Side-chain swaps in a minibinder against dynein regulation protein LC7

The starting design was an 86-residue minibinder, modelled with three strands and a helix lying against its target, bacterial dynein regulation protein LC7. Nothing was measured in a lab: all structures and outcomes here were computed.

Target sequence: MANPQMVMYEEEFTLIQEVVDRLVRDANAKVVFIVDKNGQLIAASGEVAEIDTTSLASLTAGNIAATGGIAKLLRENEFATQFHEGESQNIHIQLVGNRVILVVIFDAKSSLGLVRLRVRKATDELNKIFEDLLNKAREPGNSDSPFGEITDEDIDSLFND

Starting binder: NPDDENTYTIIVELGITVRLFKNGLFAVHAILTVTVRRGRREKTKTWRSLVPDLTEDQVIELVKAIIAQAMDVLRRLIRKAKELLQ

Co-folded model of the target and the binder:
């Protein structure tokens, strides 16, 4: 069965989406996305219509895995942060809590300094979300409710003004 | 318009995406979206689930559970709509 800390429900998706939405704004980024280490896209915000985020998510996961191999050869625990400078665009890649990969794509409208500052805050927020997710994974009701608990209040709210 | 006020429209959308990764394991991403409409009033709610690192058998069992939960939600929506229309 899947690892409980990796099962995500609508609450976690909503919180994570809010983090990426804030980050794209606060870092003046073109695109922000989060991918798990297997390459599953978790969230994206910004100018996503112009970018194949599914392919980027897969390639980013491969990049982190390869960099982990390099870290082992150098006796480093990990290389958690990468920066790739292009002629028109730059990419900041941040491994968060050895669980997810946060990617920020930005151009000359922003700077590495601003991006690093805002990524640090987003990393703290993401780690808090994942800590809460771990605690919820120990609660008894999760094994038979793939979407989590859908309450009578949830049902009633669809009918209420 | 009396017909609009005498009718509930219940829309249940279920999306299930199964991904196989090169390590031989699967992930399931599911989205349940429910819309209830009466007259000019419309409300929508969405629930999402992502379950990684599954074997093929675990995917099949999870998909069965997803469908069962979606059917339970539909049943509860129908029950509520009947109650409010009487």
């Amino acid at each position: 069965m899947a690892n409980p800390q990796m099962v995500m429900y609508e609450e976690e998706f909503t919180l994570i989406q809010e983090v990426v939405d804030r980050l794209v704004r606060d870092a003046n980024a073109k695109v922000v996305f989060i991918v798990d280490k297997n390459g599953q896209l978790i969230a994206a915000s910004g100018e996503v219509a112009e970018i194949d985020t599914t392919s980027l998510a897969s390639l980013t996961a491969g990049n982190i895995a390869a960099t982990g191999g390099i870290a082992k050869l150098l006796r480093e625990n990990e290389f958690a942060t990468q920066f790739h400078e292009g002629e028109s665009q730059n990419i900041h890649i941040q491994l968060v809590g050895n669980r997810v990969i946060l990617v920020v794509i930005f151009d000359a409208k922003s700077s590495l300094g601003l991006v690093r500052l805002r990524v640090r805050k987003a990393t703290d927020e993401l780690n808090k979300i994942f800590e809460d997710l771990l605690n919820k994974a120990r609660e008894p009701g999760n094994s038979d409710s793939p979407f989590g608990e859908i309450t009578d209040e949830d049902i009633d709210s669809l009918f209420n003004d | 318009n009396p017909d609009d006020e005498n009718t509930y429209t219940i829309i249940v959308e279920l999306g299930i995406t199964v991904r196989l990764f090169k390590n031989g394991l699967f992930a399931v991403h599911a989205i349940l979206t429910v819309t209830v409409r009466r007259g000019r009033r419309e409300k929508t709610k969405t629930w999402r689930s992502l379950v990684p690192d599954l074997t093929e058998d675990q995917v099949i069992e999870l998909v069965k559970a997803i469908i069962a939960q979606a059917m339970d939600v539909l049943r509860r929506l129908i029950r509520k709509a009947k109650e409010l229309l009487q």

The binder's third strand paired with the target's backbone at Met8 and Glu10. Its sheet and second helix held the target's acidic C-terminal tail, including Pro146, Phe147, Ile150, Leu158 and Phe159. Each variant was built on the best design so far, called the baseline, and compared with it.

The first variant changed binder valine 73, a helix residue resting on target Ile150, to alanine. Predicted affinity matched the baseline. Alanine only grazed target Ile150 and Ile155, but binder Gln69 now reached Ile150, perhaps compensating.

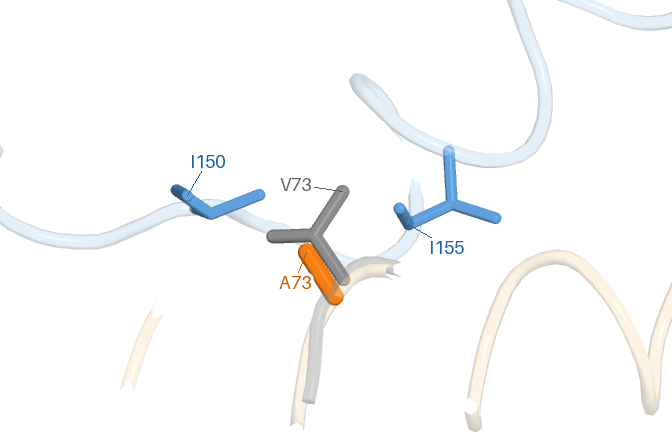
Valine 73 to alanine beside target Ile150 and Ile155, with the old side chain gray, the new one orange and target residues blue. Throughout, dashed lines are the polar contacts of just the one model drawn; the text counts only contacts that most of the models share.

Proline 52 to tryptophan, on the third strand against target Met6, came with alanine 81 to valine, on the helix against target Phe159. With both introduced, binding was expected to stay about the same. Tryptophan added target Met8 and a hydrogen bond to Asp36, while valine kept Phe159. Binder Leu50 lost target Gln40, possibly offsetting the gains.

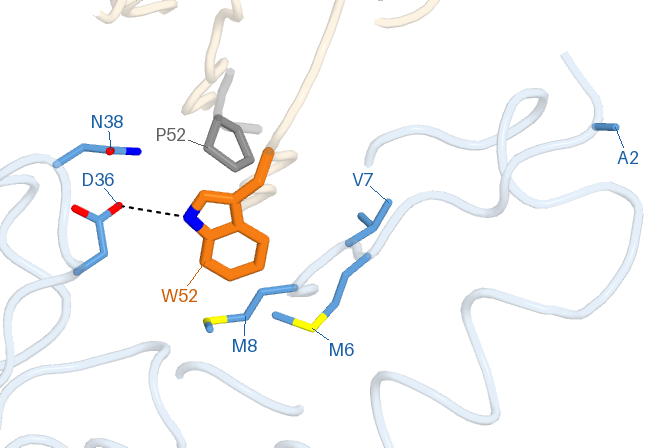
Proline 52 to tryptophan, with target Met6, Met8 and Asp36.

Serine 49 to proline replaced a third-strand residue that touched target Phe147 and hydrogen-bonded to the backbone of Pro146. The variant showed essentially unchanged predicted binding. Proline lay against target Tyr9, Pro146 and Phe147, but serine's hydrogen bond vanished, as did binder Arg48's backbone bonds to target Glu10. Packing may have balanced the lost bonding.

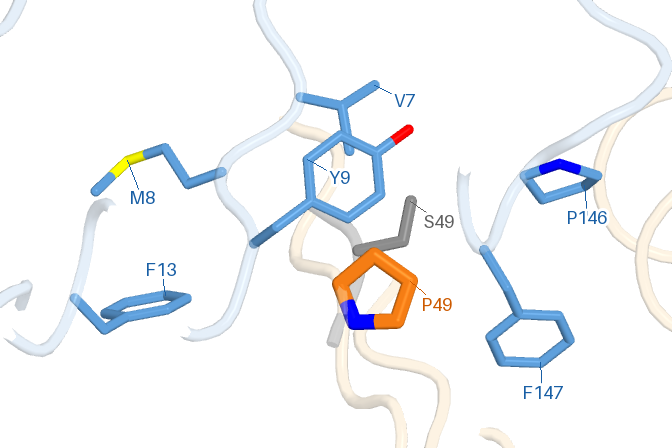
Serine 49 to proline, with target Tyr9, Pro146 and Phe147.

Arginine 48 to asparagine was paired with leucine 62 to isoleucine. The arginine had touched target Phe13 and formed a salt bridge with Glu10; the leucine, on the helix, had met target Pro146. The modelled binder was neither stronger nor weaker. Asparagine kept the backbone pairing and hydrogen-bonded to Glu10, plausibly replacing the salt bridge, while isoleucine retained Pro146.

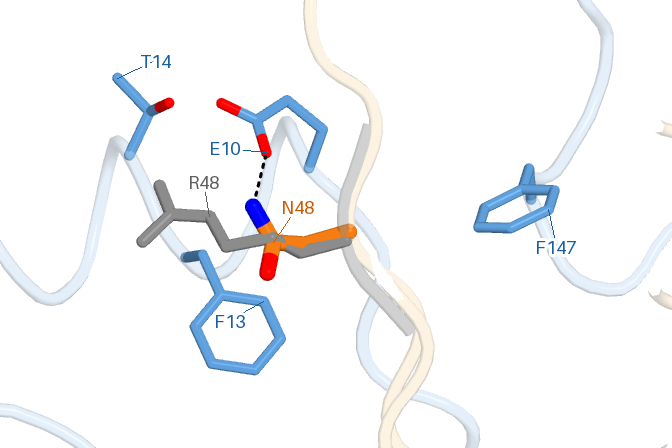
Arginine 48 to asparagine, with target Glu10 and Phe13.

Proline 52 to leucine revisited the contact with target Met6. The prediction placed this variant above the baseline, and it became the new baseline. Leucine made a backbone hydrogen bond with Met6 and nestled against target Met8, Asp36 and Gln40. Proline lacks a backbone NH, so replacing it can extend strand pairing. Tryptophan had not made that bond, however, suggesting that side-chain fit also mattered.

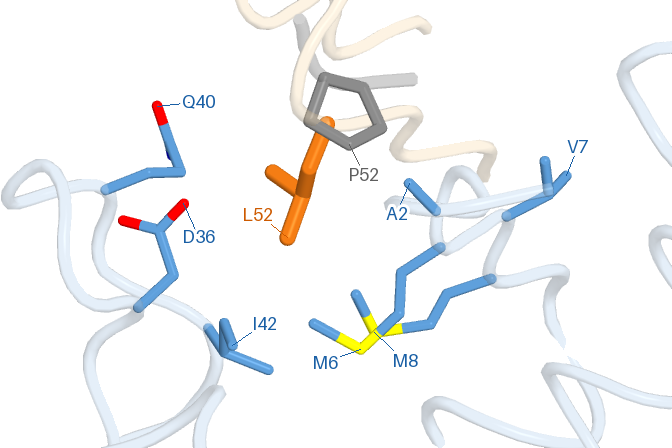
Proline 52 to leucine, with target Met6, Met8, Asp36 and Gln40.

Valine 18 to isoleucine, at a first-strand site without steady target contact, accompanied alanine 65 to lysine, on the helix against target Pro146. Computed affinity was neither gained nor lost. Isoleucine found no lasting partner and lysine touched only Pro146, leaving the interface much as before.

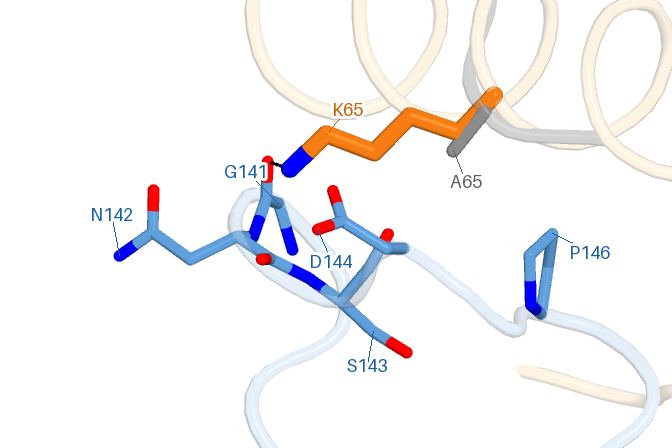
Alanine 65 to lysine, with target Gly141, Ser143, Asp144 and Pro146.

Arginine 48 to phenylalanine altered the strand residue that met target Glu10 and Phe13. Predicted affinity decreased relative to the baseline. The ring touched both, but the salt bridge and backbone hydrogen bonds to Glu10 disappeared. Earlier variants had tolerated either loss separately, so the position probably needed some polar link to Glu10.

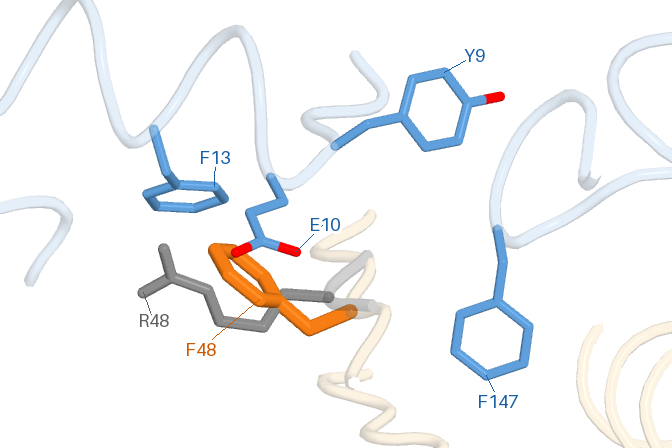
Arginine 48 to phenylalanine, with target Glu10 and Phe13.

Serine 49 to valine was combined with alanine 65 to lysine. Both old residues had contacted target Pro146, and the serine also Phe147. With these swaps, binding was predicted to improve greatly, and both joined Leu52 in the baseline. Valine, a nonpolar residue well suited to strands, sat against target Tyr9 and Phe147. Lysine now reached target Gly141 and Ser143 and formed a salt bridge with Asp144, while binder Leu62 met target Pro140 and Gly141. The same lysine had brought no gain earlier, so the swaps may have cooperated, though valine was never tried alone.

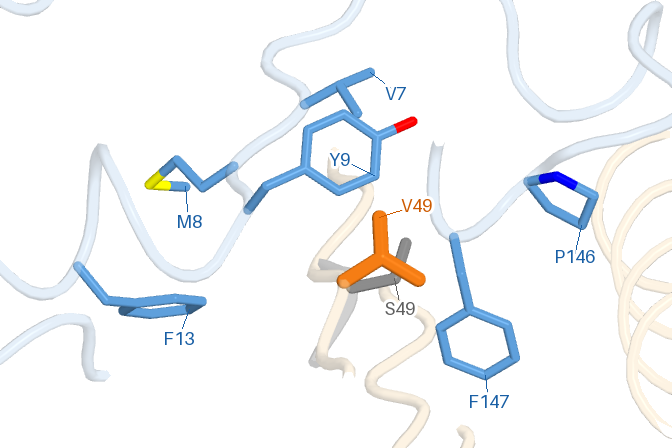
Serine 49 to valine, with target Tyr9, Pro146 and Phe147.

Alanine 30 to proline, on the second strand against target Phe147, came with arginine 41 to lysine, on the third against target Asn160. The variant showed about the same modelled binding. Proline kept Phe147 and lysine formed a salt bridge with target Asp161, but binder Val49 lost Phe147. A charge pair at the tail's very end may have been worth little.

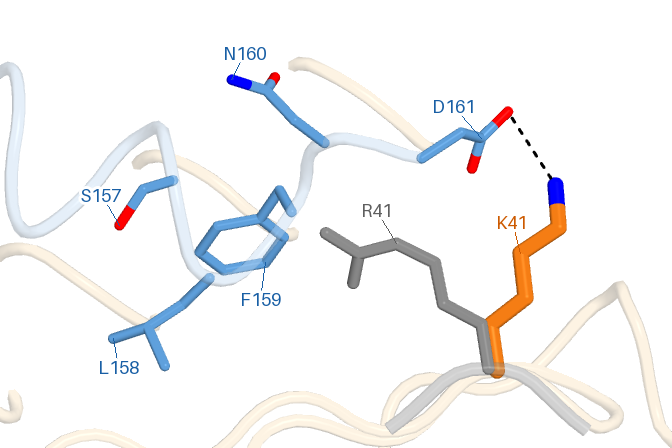
Arginine 41 to lysine, with target Asn160 and Asp161.

Leucine 50 to phenylalanine enlarged a residue that paired with the backbone of target Met8 and sat among Met8, Phe13 and Gln40. This variant was predicted to be the far weaker binder. Those contacts all persisted, so they did not explain the drop. Binder Leu52 lost target Met8, however, and binder Leu62 left target Pro140 and Gly141, hinting that the bulkier ring disturbed the wider fit.

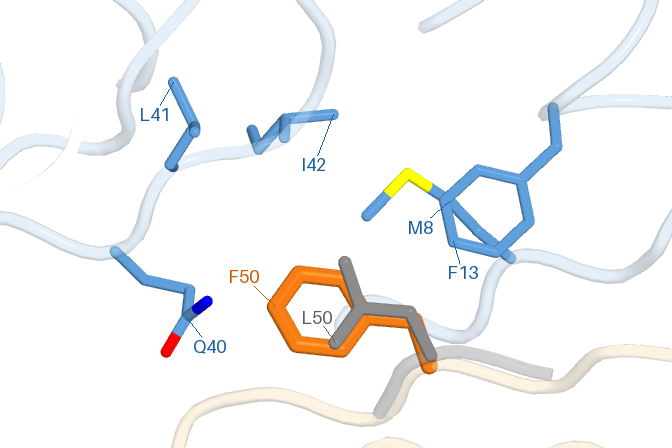
Leucine 50 to phenylalanine, with target Met8, Phe13 and Gln40.

Lysine 80 to isoleucine changed a helix residue that touched target Phe159 and formed a salt bridge with Asp156. The variant ranked alongside the baseline in predicted binding. Isoleucine kept Phe159 without the salt bridge, which therefore seemed dispensable.

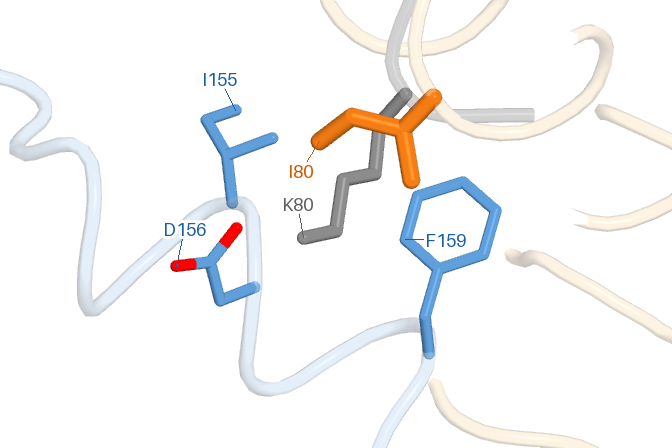
Lysine 80 to isoleucine, with target Ile155, Asp156 and Phe159.

Alanine 30 to glycine and valine 49 to threonine both changed strand residues touching target Phe147. As a result, much predicted affinity was lost. Glycine scarcely reached the ring, threonine hydrogen-bonded to the backbone of target Pro146 but lost Tyr9, and binder Leu62 left target Pro140 and Gly141. Thinner nonpolar packing around Phe147 was a plausible cause, though neither swap was isolated.

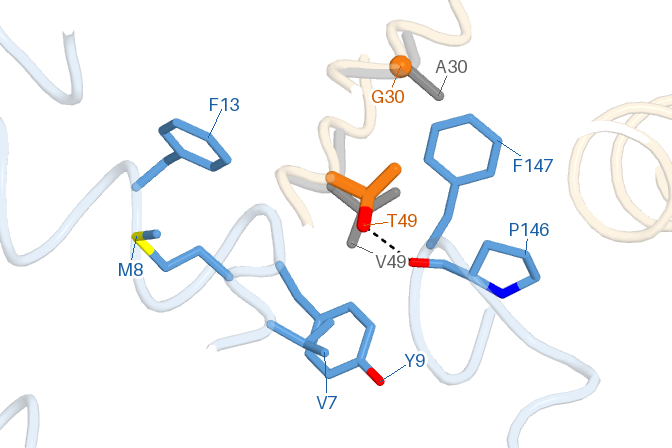
Valine 49 to threonine and alanine 30 to glycine, with target Tyr9, Pro146 and Phe147.

Arginine 41 to lysine, beside target Asn160, returned with lysine 65 to glutamate, at the residue contacting target Gly141, Ser143, Asp144 and Pro146. Computed affinity fell below the baseline. Lysine 41 again paired with target Asp161, while glutamate kept only Pro146. Since the position 41 swap had been tolerated in another pairing, the likelier cause was a negative charge near target Asp144.

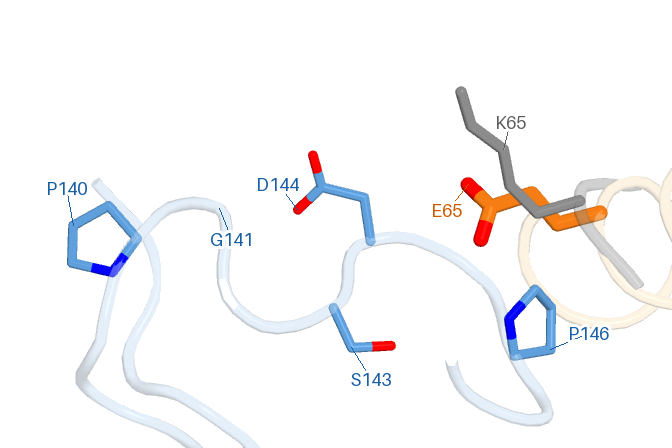
Lysine 65 to glutamate, with target Gly141, Ser143, Asp144 and Pro146.

Arginine 38 to glutamine, at a second-strand site with no lasting target contact, accompanied leucine 84 to isoleucine, on the helix against target Phe159. With both in place, binding was expected to hold roughly steady. Glutamine remained unengaged and isoleucine preserved the nonpolar contact. Binder Lys65 lost target Gly141 and Ser143, apparently at little cost.

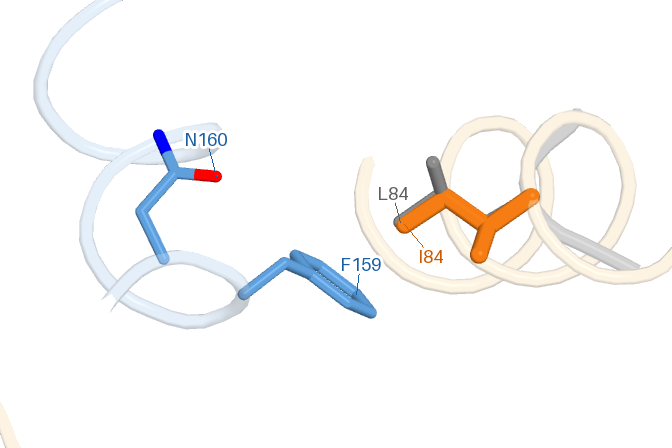
Leucine 84 to isoleucine, with target Phe159 and Asn160.

Isoleucine 31 to serine came with glutamine 69 to glutamate. The isoleucine, on the second strand, had only brushed target Phe147; the glutamine, on the helix, had lain along target Ser145 to Phe147 and hydrogen-bonded to the backbone of Phe147 and Gly148. The variant showed far poorer predicted binding. Serine still just brushed Phe147, while glutamate gained a bond to Ser145 but lost that to Gly148. Added negative charge beside the acidic tail, a destabilized binder strand, or both could have been responsible.

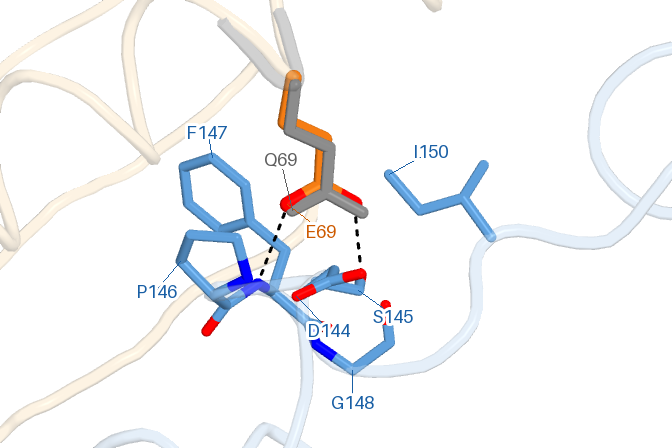
Glutamine 69 to glutamate, with target Ser145, Phe147 and Gly148.

The best design overall carried proline 52 to leucine, serine 49 to valine and alanine 65 to lysine. It was predicted to bind far better than the start, with a confidently modelled interface.

Final binder: NPDDENTYTIIVELGITVRLFKNGLFAVHAILTVTVRRGRREKTKTWRVLVLDLTEDQVIELVKKIIAQAMDVLRRLIRKAKELLQ

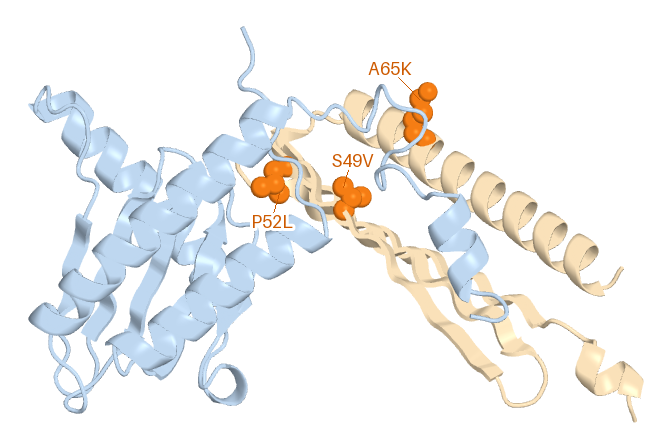
The final complex, with the target pale blue, the binder pale orange and side chains that differ from the start as orange spheres.

The predictions favored a binder that paired its third strand with the target's N-terminal segment while cradling the tail. On that strand, they preferred a polar partner for target Glu10 at position 48, valine at 49, and leucines at 50 and 52. On the helix, they favored Lys65 near target Asp144, in company with binder Val49, and probably the neutral Gln69. Nonpolar binder residues, including Ala30, Leu32, Trp47 and Ile66, surrounded target Phe147, while binder positions 41, 73, 80, 81 and 84 tolerated the swaps tried. The predictions argued against phenylalanine at 48 or 50 and, less certainly because those swaps came in pairs, against acidic residues at 65 or 69 and smaller or more polar side chains around target Phe147.